Side-chain edits in an antibody Fv against holo-[acyl-carrier-protein] synthase

Our target is holo-[acyl-carrier-protein] synthase from Sphingobacteriales: MLSLIKEIANEKEFAIGNDVVHLPQFELSYQELFKRKVYTDKEMAYCEQFEPALLRYASTWAAKEAVYKAVKQLNPDPLAFKKIEILREKIGGKPIVNLPSNYDNLSVSLSLSHDGDYVWAVALVKENL

Our starting binder is an antibody Fv: VH: QVQLVQSGAEVKKPGASVKVSCKASGYTFTDYLIHWVRQAPGQGLEWMGYIQGRSGLTKYAQNFQDRVTMTRDTSISTAYMELSRLRSDDTAVYYCARIGKDRLPSGFAYWGQGTTVTVSS VL: DIVMSQSPSSLSASVGDRVTITCKSSQSLFLFEDGKNLLAWYQQKPGKSPKLLIYWASKLESGVPDRFSGSGSGTDFTLTISSLQPEDFATYYCQQFLDSRTFGQGTKLEIK

Predicted structure:
Amino acid sequence: MLSLIKEIANEKEFAIGNDVVHLPQFELSYQELFKRKVYTDKEMAYCEQFEPALLRYASTWAAKEAVYKAVKQLNPDPLAFKKIEILREKIGGKPIVNLPSNYDNLSVSLSLSHDGDYVWAVALVKENL
Amino acid sequence: QVQLVQSGAEVKKPGASVKVSCKASGYTFTDYLIHWVRQAPGQGLEWMGYIQGRSGLTKYAQNFQDRVTMTRDTSISTAYMELSRLRSDDTAVYYCARIGKDRLPSGFAYWGQGTTVTVSS
Amino acid sequence: DIVMSQSPSSLSASVGDRVTITCKSSQSLFLFEDGKNLLAWYQQKPGKSPKLLIYWASKLESGVPDRFSGSGSGTDFTLTISSLQPEDFATYYCQQFLDSRTFGQGTKLEIK
């Protein structure tokens, strides 16, 4: 009985979150107040290097949402979107997820895709030991 | 029918300033950047910087940082580029340009006709 | 800054020839999130504004004849004209638009 409970728990050792962002609809909502609430200065500085910046903000938002949905399955604590930081070490580089230190027990993998007016993010979150 | 129409040719002396205008039509001016590119006689294209139509925020190429000022007037859909402390090697055709109509980064699909600026003593 | 190097600096060819112009960047122009190389090609005739031919390394701008094609990835890019027409004699520029929007020095294509 106890080993079956552990097997069921192992089936939930991974959490998956995803999000789809529709660019025209996102464009209507990503005004200055939203930007300041959601994005860090580093994230905004990265996104503003592109013309148009809209796609970088949308992909960053989709990533934050995907990570949030995955993390909340494993840890119900409050988590602000601004605290889910999506970092790029260089222009055009792969995004890296940075979480507050109380999530150091989690590993995050992130995949982004874009087609037409849609941006899609998938986050896989694994609990470490 | 996006159009970028620039002001006429200018002749200046060294040490003066020049201000070139770029009037935009056929699109919502505040939705795009206006870029500035120059070309000296017999030379290649040189990007100078941009101004954002909505906010007026600018980015300048390093070589022009201390001498260029870009402004715009949204009420008449017009961007301006001012180059100060002119030298003879600032003699060039100056273009304004805009990206294509995409939500993705793209090349300059639209160009003004160019403004010849001649700097001679 | 990203440096763009074109070769050759000039080229003579006849109508009907296939020509190739190359462009090399000092760093990769591949934007991971978009899956695109942020490289454009322009044509410029004397006294005229530049004309966009190709962006994203290989995407043909609307209204550009399909004898023009672009290829390459990362740091190495190629513009090909499959069968030269009289109107194709011009100067060609590559441009990166990943950062700072720098141009190559140009390739002058002349009639032989």

The site on the target mixes charges: acidic Glu27, Glu51 and Asp117, and basic Arg56 and Arg88. Residues such as Leu55, Ile91, Leu112 and His114 offer surfaces for packing.

Binder residues are labelled heavy or light, and unlabelled residues belong to the target. Numbering runs sequentially along each chain, without an antibody scheme. Every structure and outcome here comes from computation rather than experiment. Each variant is built on and compared with the parent sequence, the best design so far.

1. We begin with heavy Arg103→Glu + light Leu31→Gly; relative to the parent sequence, predicted binding deteriorates sharply. The original arginine forms salt bridges with Glu27 and Asp117, and the leucine rests against Phe50 and Gly92. The variant cannot be placed reliably, but charge repulsion and lost packing are plausible causes.

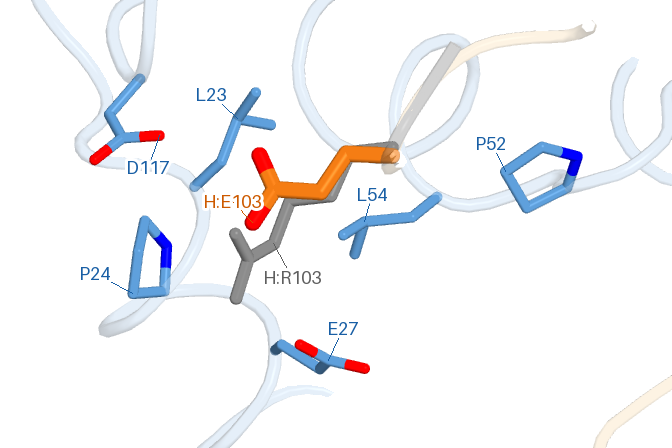
Heavy Arg103→Glu, with the old side chain gray, the new one orange, and target residues including Glu27 and Asp117 blue. In every panel, a dashed line is a polar contact in that particular model; the text follows the consensus of the predictions, so the two can differ.

2. Carrying heavy Leu104→Val + light Leu98→Tyr, the binder is predicted to hold the target more weakly than the parent sequence does. The heavy leucine ordinarily meets His114, and the light leucine Ile91. Without a dependable model of the new complex, we cannot say which change in size is responsible.

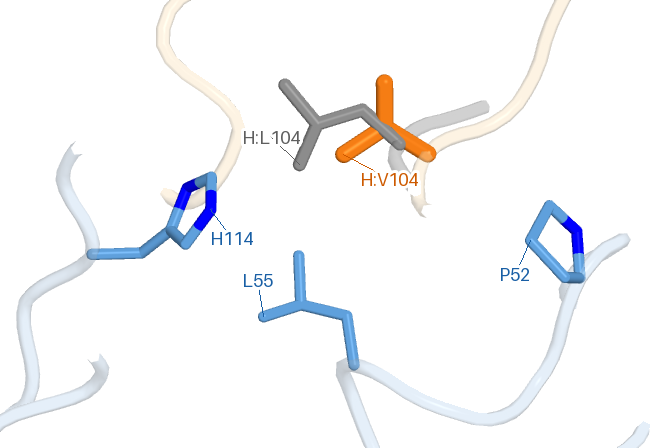
Heavy Leu104→Val, shown with Pro52, Leu55 and His114.

3. For heavy Leu33→Phe + heavy Arg103→Ser, the computed call is better. The phenylalanine keeps the packing against Glu51 and adds a hydrogen bond to it through its own backbone. The serine gives up the salt bridges to Glu27 and Asp117, so the gain plausibly comes from the phenylalanine, though neither edit is tested alone. Both enter the parent sequence.

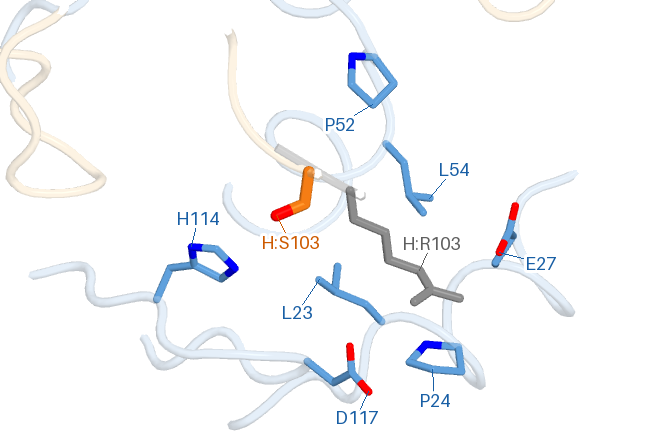
Heavy Arg103→Ser, shown with Glu27, Pro52, His114 and Asp117.

4. Introducing heavy Phe33→Lys + heavy His35→Asn is expected to lower binding greatly. The lysine gains a salt bridge to Glu51, but the hydrogen bonds from both old residues to that glutamate disappear, and heavy Leu104 leaves His114. Complementary charge apparently cannot replace that fit.

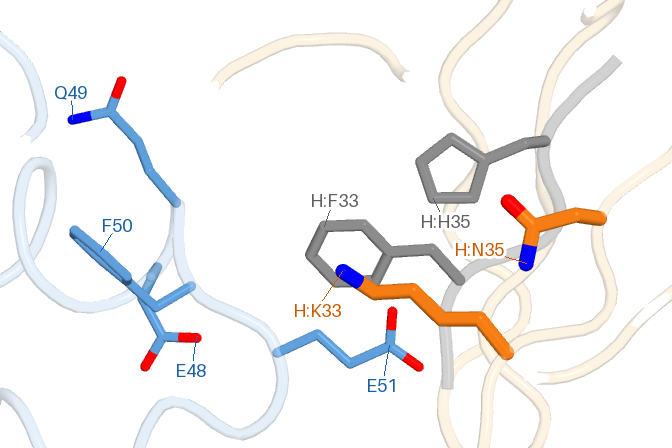
Heavy Phe33→Lys + heavy His35→Asn, with the stretch from Glu48 to Glu51.

5. Modelled binding after light Leu31→Ser + light Glu33→Asp remains comparable. The serine loses Phe50, the shorter acid keeps its salt bridge to Arg88 but not to Arg56, and packing at Ile91 goes. New contacts with His114 from light Asp34, light Lys36 and light Trp56 may compensate. The parent sequence stays.

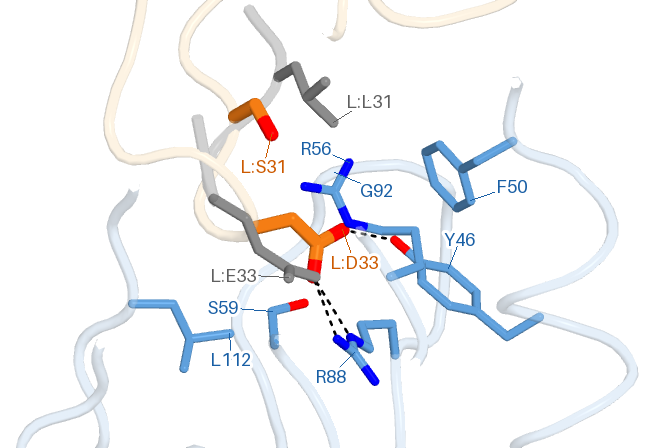
Light Leu31→Ser + light Glu33→Asp, with Tyr46, Phe50, Arg56 and Arg88.

6. Next comes heavy Gln52→Lys + light Glu33→Gln; relative to the parent sequence, predicted binding deteriorates. The lysine turns a glancing contact with Glu48 into a salt bridge. The new glutamine hydrogen-bonds to Arg56 and Ser59 but, being neutral, forfeits the salt bridges to Arg56 and Arg88, which probably outweighs that gain.

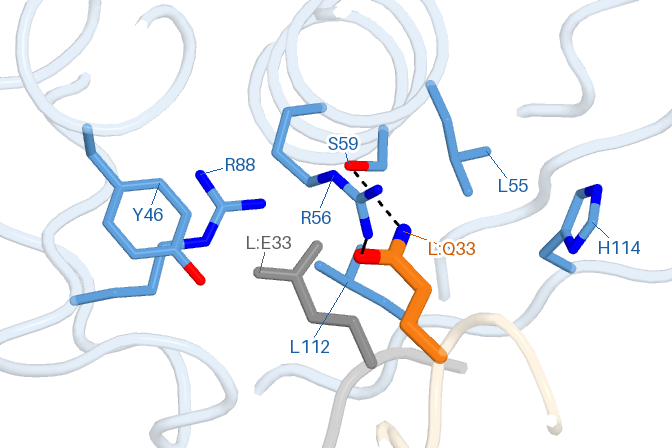
Light Glu33→Gln, shown with Arg56, Ser59 and Arg88.

7. Carrying heavy Ser103→Ala + light Phe32→Val, the binder roughly matches the parent sequence in predicted affinity. The alanine, like the serine, only brushes the target. The valine loses the phenylalanine's backbone hydrogen bond with Gly92 and its packing along Gly93 to Pro95, suggesting that these contacts are dispensable. Neither edit is kept.

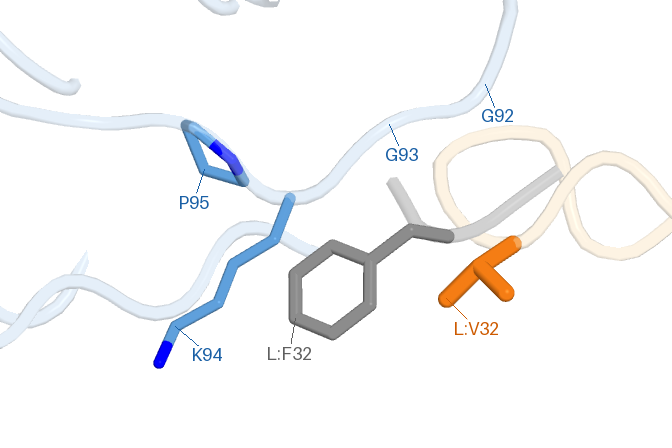
Light Phe32→Val, with the stretch from Gly92 to Pro95.

8. For light Phe32→Gln + light Glu33→Trp, the computed call is far worse. No trustworthy arrangement emerges, so we must reason from the old contacts. A bulky, uncharged tryptophan seems poorly suited to the glutamate's place among Arg56, Ser59 and Arg88.

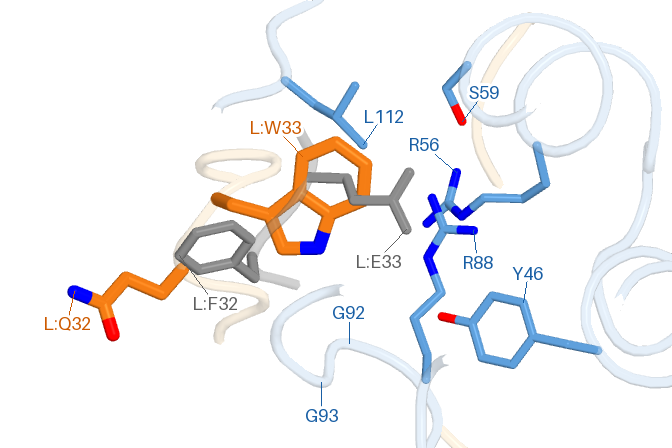
Light Phe32→Gln + light Glu33→Trp, with Arg56, Ser59, Arg88 and Gly92.

9. Introducing light Phe32→Met + light Leu98→Gly is expected to leave binding essentially intact. The methionine lets go of the stretch from Gly92 to Pro95 and merely grazes Leu112, while packing against Ile91 fades. A new backbone hydrogen bond between light Glu33 and His114 may offset these losses. The parent sequence is unchanged.

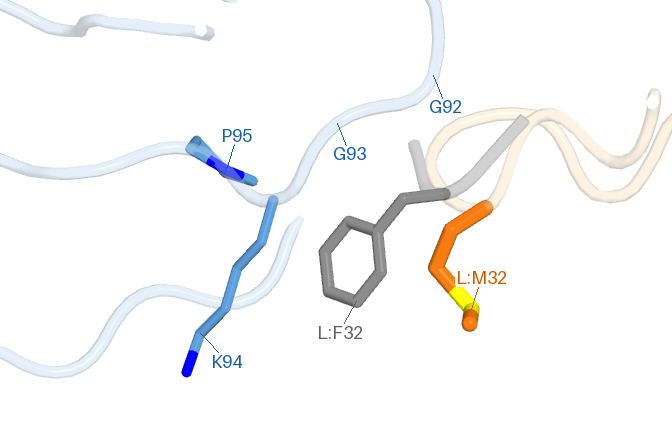
Light Phe32→Met, shown with Gly92, Gly93, Lys94 and Pro95.

10. Modelled binding after light Phe32→Glu + light Glu33→Asp deteriorates severely. The new glutamate finds no lasting partner, and the aspartate pairs with Arg56 and Arg88 but loses Ser59 and Leu112. Heavy Leu104 also leaves His114. Since variant 5 tolerates the aspartate, we may suspect the extra negative charge in an already acidic loop, or the combination.

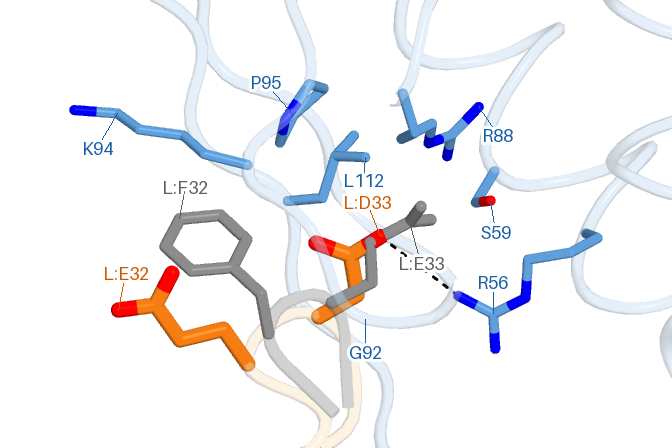
Light Phe32→Glu + light Glu33→Asp, with Arg56, Arg88, Lys94 and Leu112.

11. Now take heavy Ser103→Arg + light Phe32→His; relative to the parent sequence, predicted binding improves. The long, positive arginine restores salt bridges to Glu27 and Asp117 and lies against Pro24 and Leu54. The histidine trades the contacts around Gly92 for a hydrogen bond to the backbone of Leu112, and light Asp34 picks up Leu55 and His114. Either edit may contribute, and both enter the parent sequence.

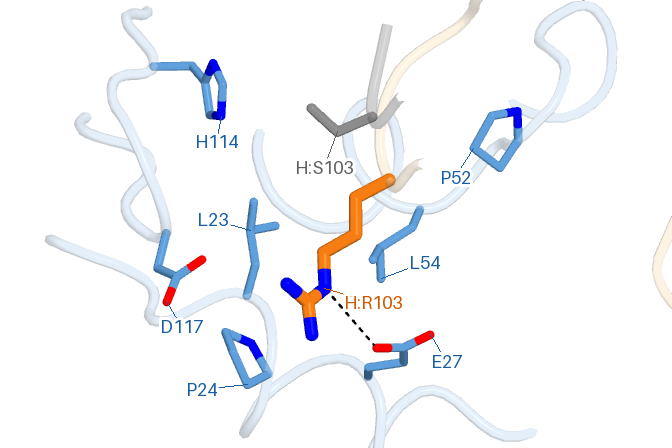
Heavy Ser103→Arg, shown with Pro24, Glu27, Leu54 and Asp117.

12. Carrying heavy Ser106→Asp + light Asp99→Phe, the binder forms a much weaker predicted interaction than the parent sequence. The phenylalanine retains contact with Ile91. The new aspartate replaces a serine that skims Glu51, and may be repelled by that acid. Light Arg101 gains a salt bridge to Glu51, but heavy Arg103 loses Pro24, Glu27 and Leu54.

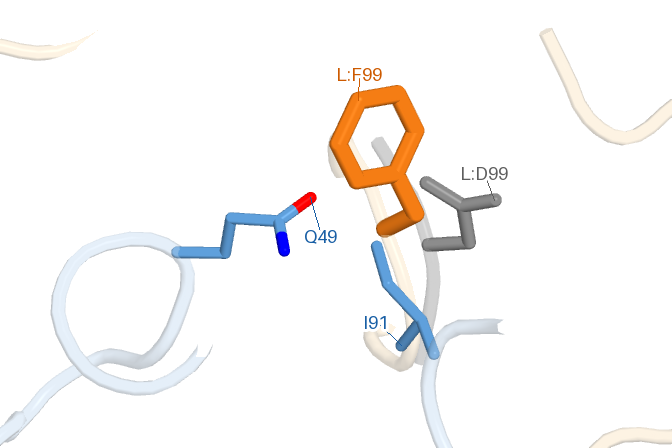
Light Asp99→Phe, shown with Gln49 and Ile91.

13. For heavy Phe33→His + heavy Leu104→Trp, the computed call is worse. The histidine preserves the Glu51 contacts, and the tryptophan adds Asp115 to Leu55 and His114, so the local contacts do not explain the decline. The larger ring may disturb its neighbours, since heavy Arg103 loses Pro24 and light Asp34 loses Leu55.

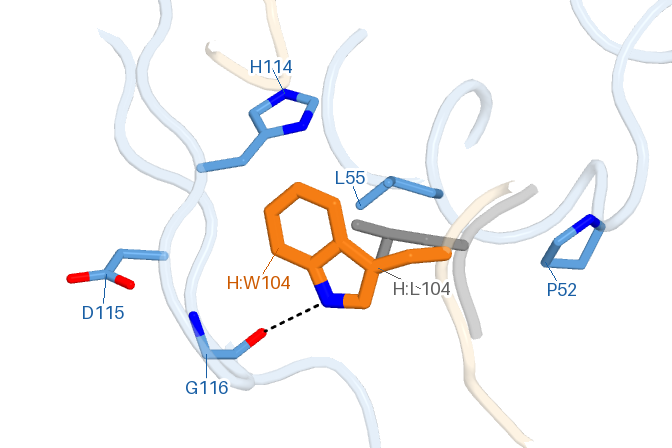
Heavy Leu104→Trp, shown with Leu55, His114 and Asp115.

14. Introducing heavy Ile99→Tyr + heavy Arg103→Tyr is expected to lower binding steeply. The first tyrosine still leans on Glu51. The second lies against Leu23, Leu54 and Asp117 but cannot form the arginine's salt bridges. Variant 3 manages without those bridges, so added bulk at heavy position 99 may also matter.

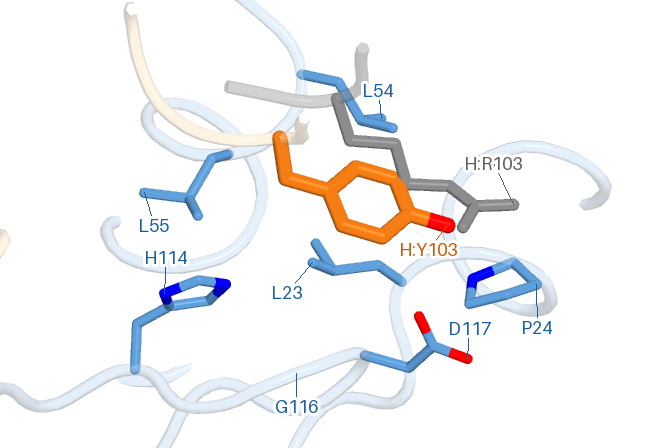
Heavy Arg103→Tyr, shown with Leu23, Leu54 and Asp117.

15. Modelled binding after heavy Ile99→Ala + heavy Pro105→Ile deteriorates. The alanine still reaches Glu51, and the proline has little contact to lose. Yet despite gains elsewhere at Glu48 and Gln49, heavy Arg103 comes away from Pro24, Glu27 and Leu54. Perhaps the original isoleucine or the rigid proline holds this loop in shape.

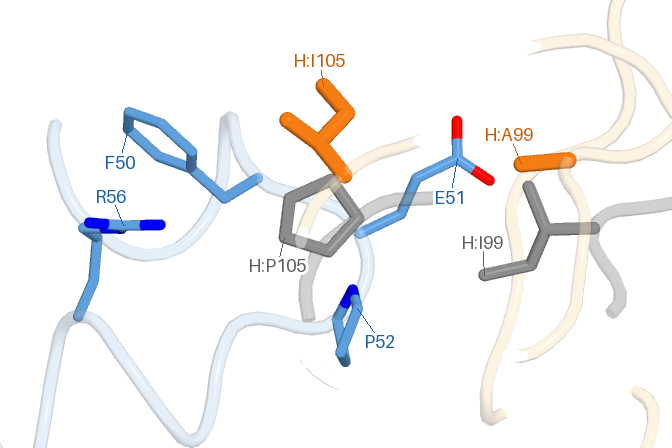
Heavy Ile99→Ala + heavy Pro105→Ile, with Phe50, Glu51, Pro52 and Arg56.

16. Consider heavy Phe33→Lys + light Asp34→His; relative to the parent sequence, predicted binding deteriorates greatly. The edits remove the ring that rests on Glu51 and the acid that pairs with Arg56. Both losses could matter, but the modelled complex is too uncertain to show new contacts.

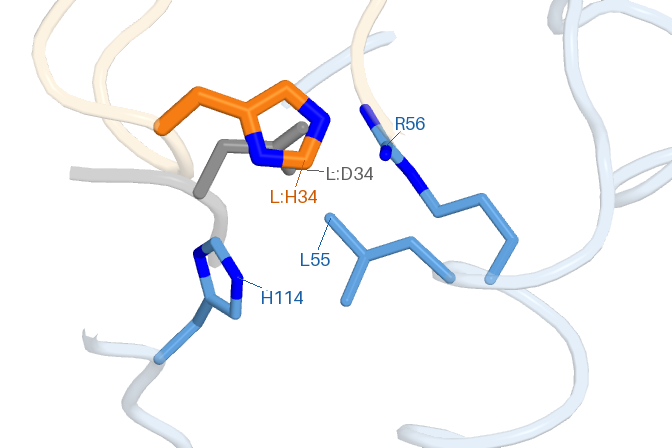
Light Asp34→His, shown with Leu55, Arg56 and His114.

The best design overall is variant 11: VH: QVQLVQSGAEVKKPGASVKVSCKASGYTFTDYFIHWVRQAPGQGLEWMGYIQGRSGLTKYAQNFQDRVTMTRDTSISTAYMELSRLRSDDTAVYYCARIGKDRLPSGFAYWGQGTTVTVSS VL: DIVMSQSPSSLSASVGDRVTITCKSSQSLFLHEDGKNLLAWYQQKPGKSPKLLIYWASKLESGVPDRFSGSGSGTDFTLTISSLQPEDFATYYCQQFLDSRTFGQGTKLEIK

With heavy Arg103 restored, it differs from the start only by heavy Leu33→Phe + light Phe32→His. Its predicted binding is far better than the start's, and its interface is modelled with moderate confidence.

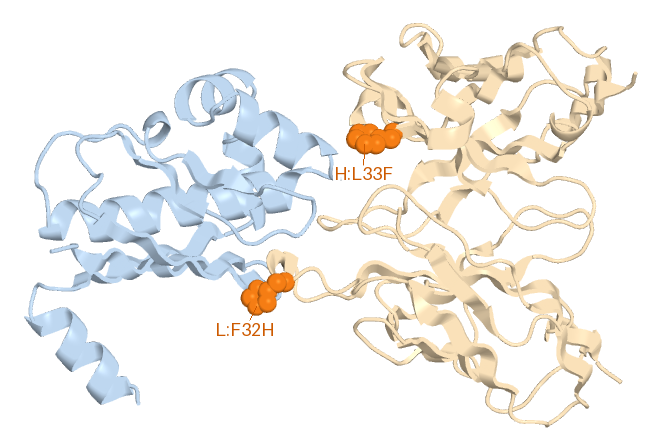
The whole final complex, with the target pale blue, the binder pale orange and the side chains that differ from the start as orange spheres.

So what does this target want? Because the edits come in pairs, preferences at single positions are inferences. Around Glu51, the predictions favor an aromatic ring at heavy Phe33, a hydrogen-bonding partner at heavy His35 and aliphatic packing at heavy Ile99. They favor acids at light Glu33, facing Arg56 and Arg88, and at light Asp34, facing Arg56. They also favor positive heavy Arg103 against Glu27 and Asp117, although small neutral residues can serve there, and medium-sized, hydrophobic heavy Leu104 against Leu55 and His114.

Light position 32 is more forgiving: the best design has histidine, but phenylalanine, valine and methionine are accommodated. Packing at Ile91 also seems negotiable. The predictions disfavor variants that put acids at heavy 103, heavy 106 or light 32, neutralize light 33 or 34, place lysine at heavy 33, or reshape the loop at heavy 99, 104 and 105. Above all, they caution against adding a contact at the expense of those already around it.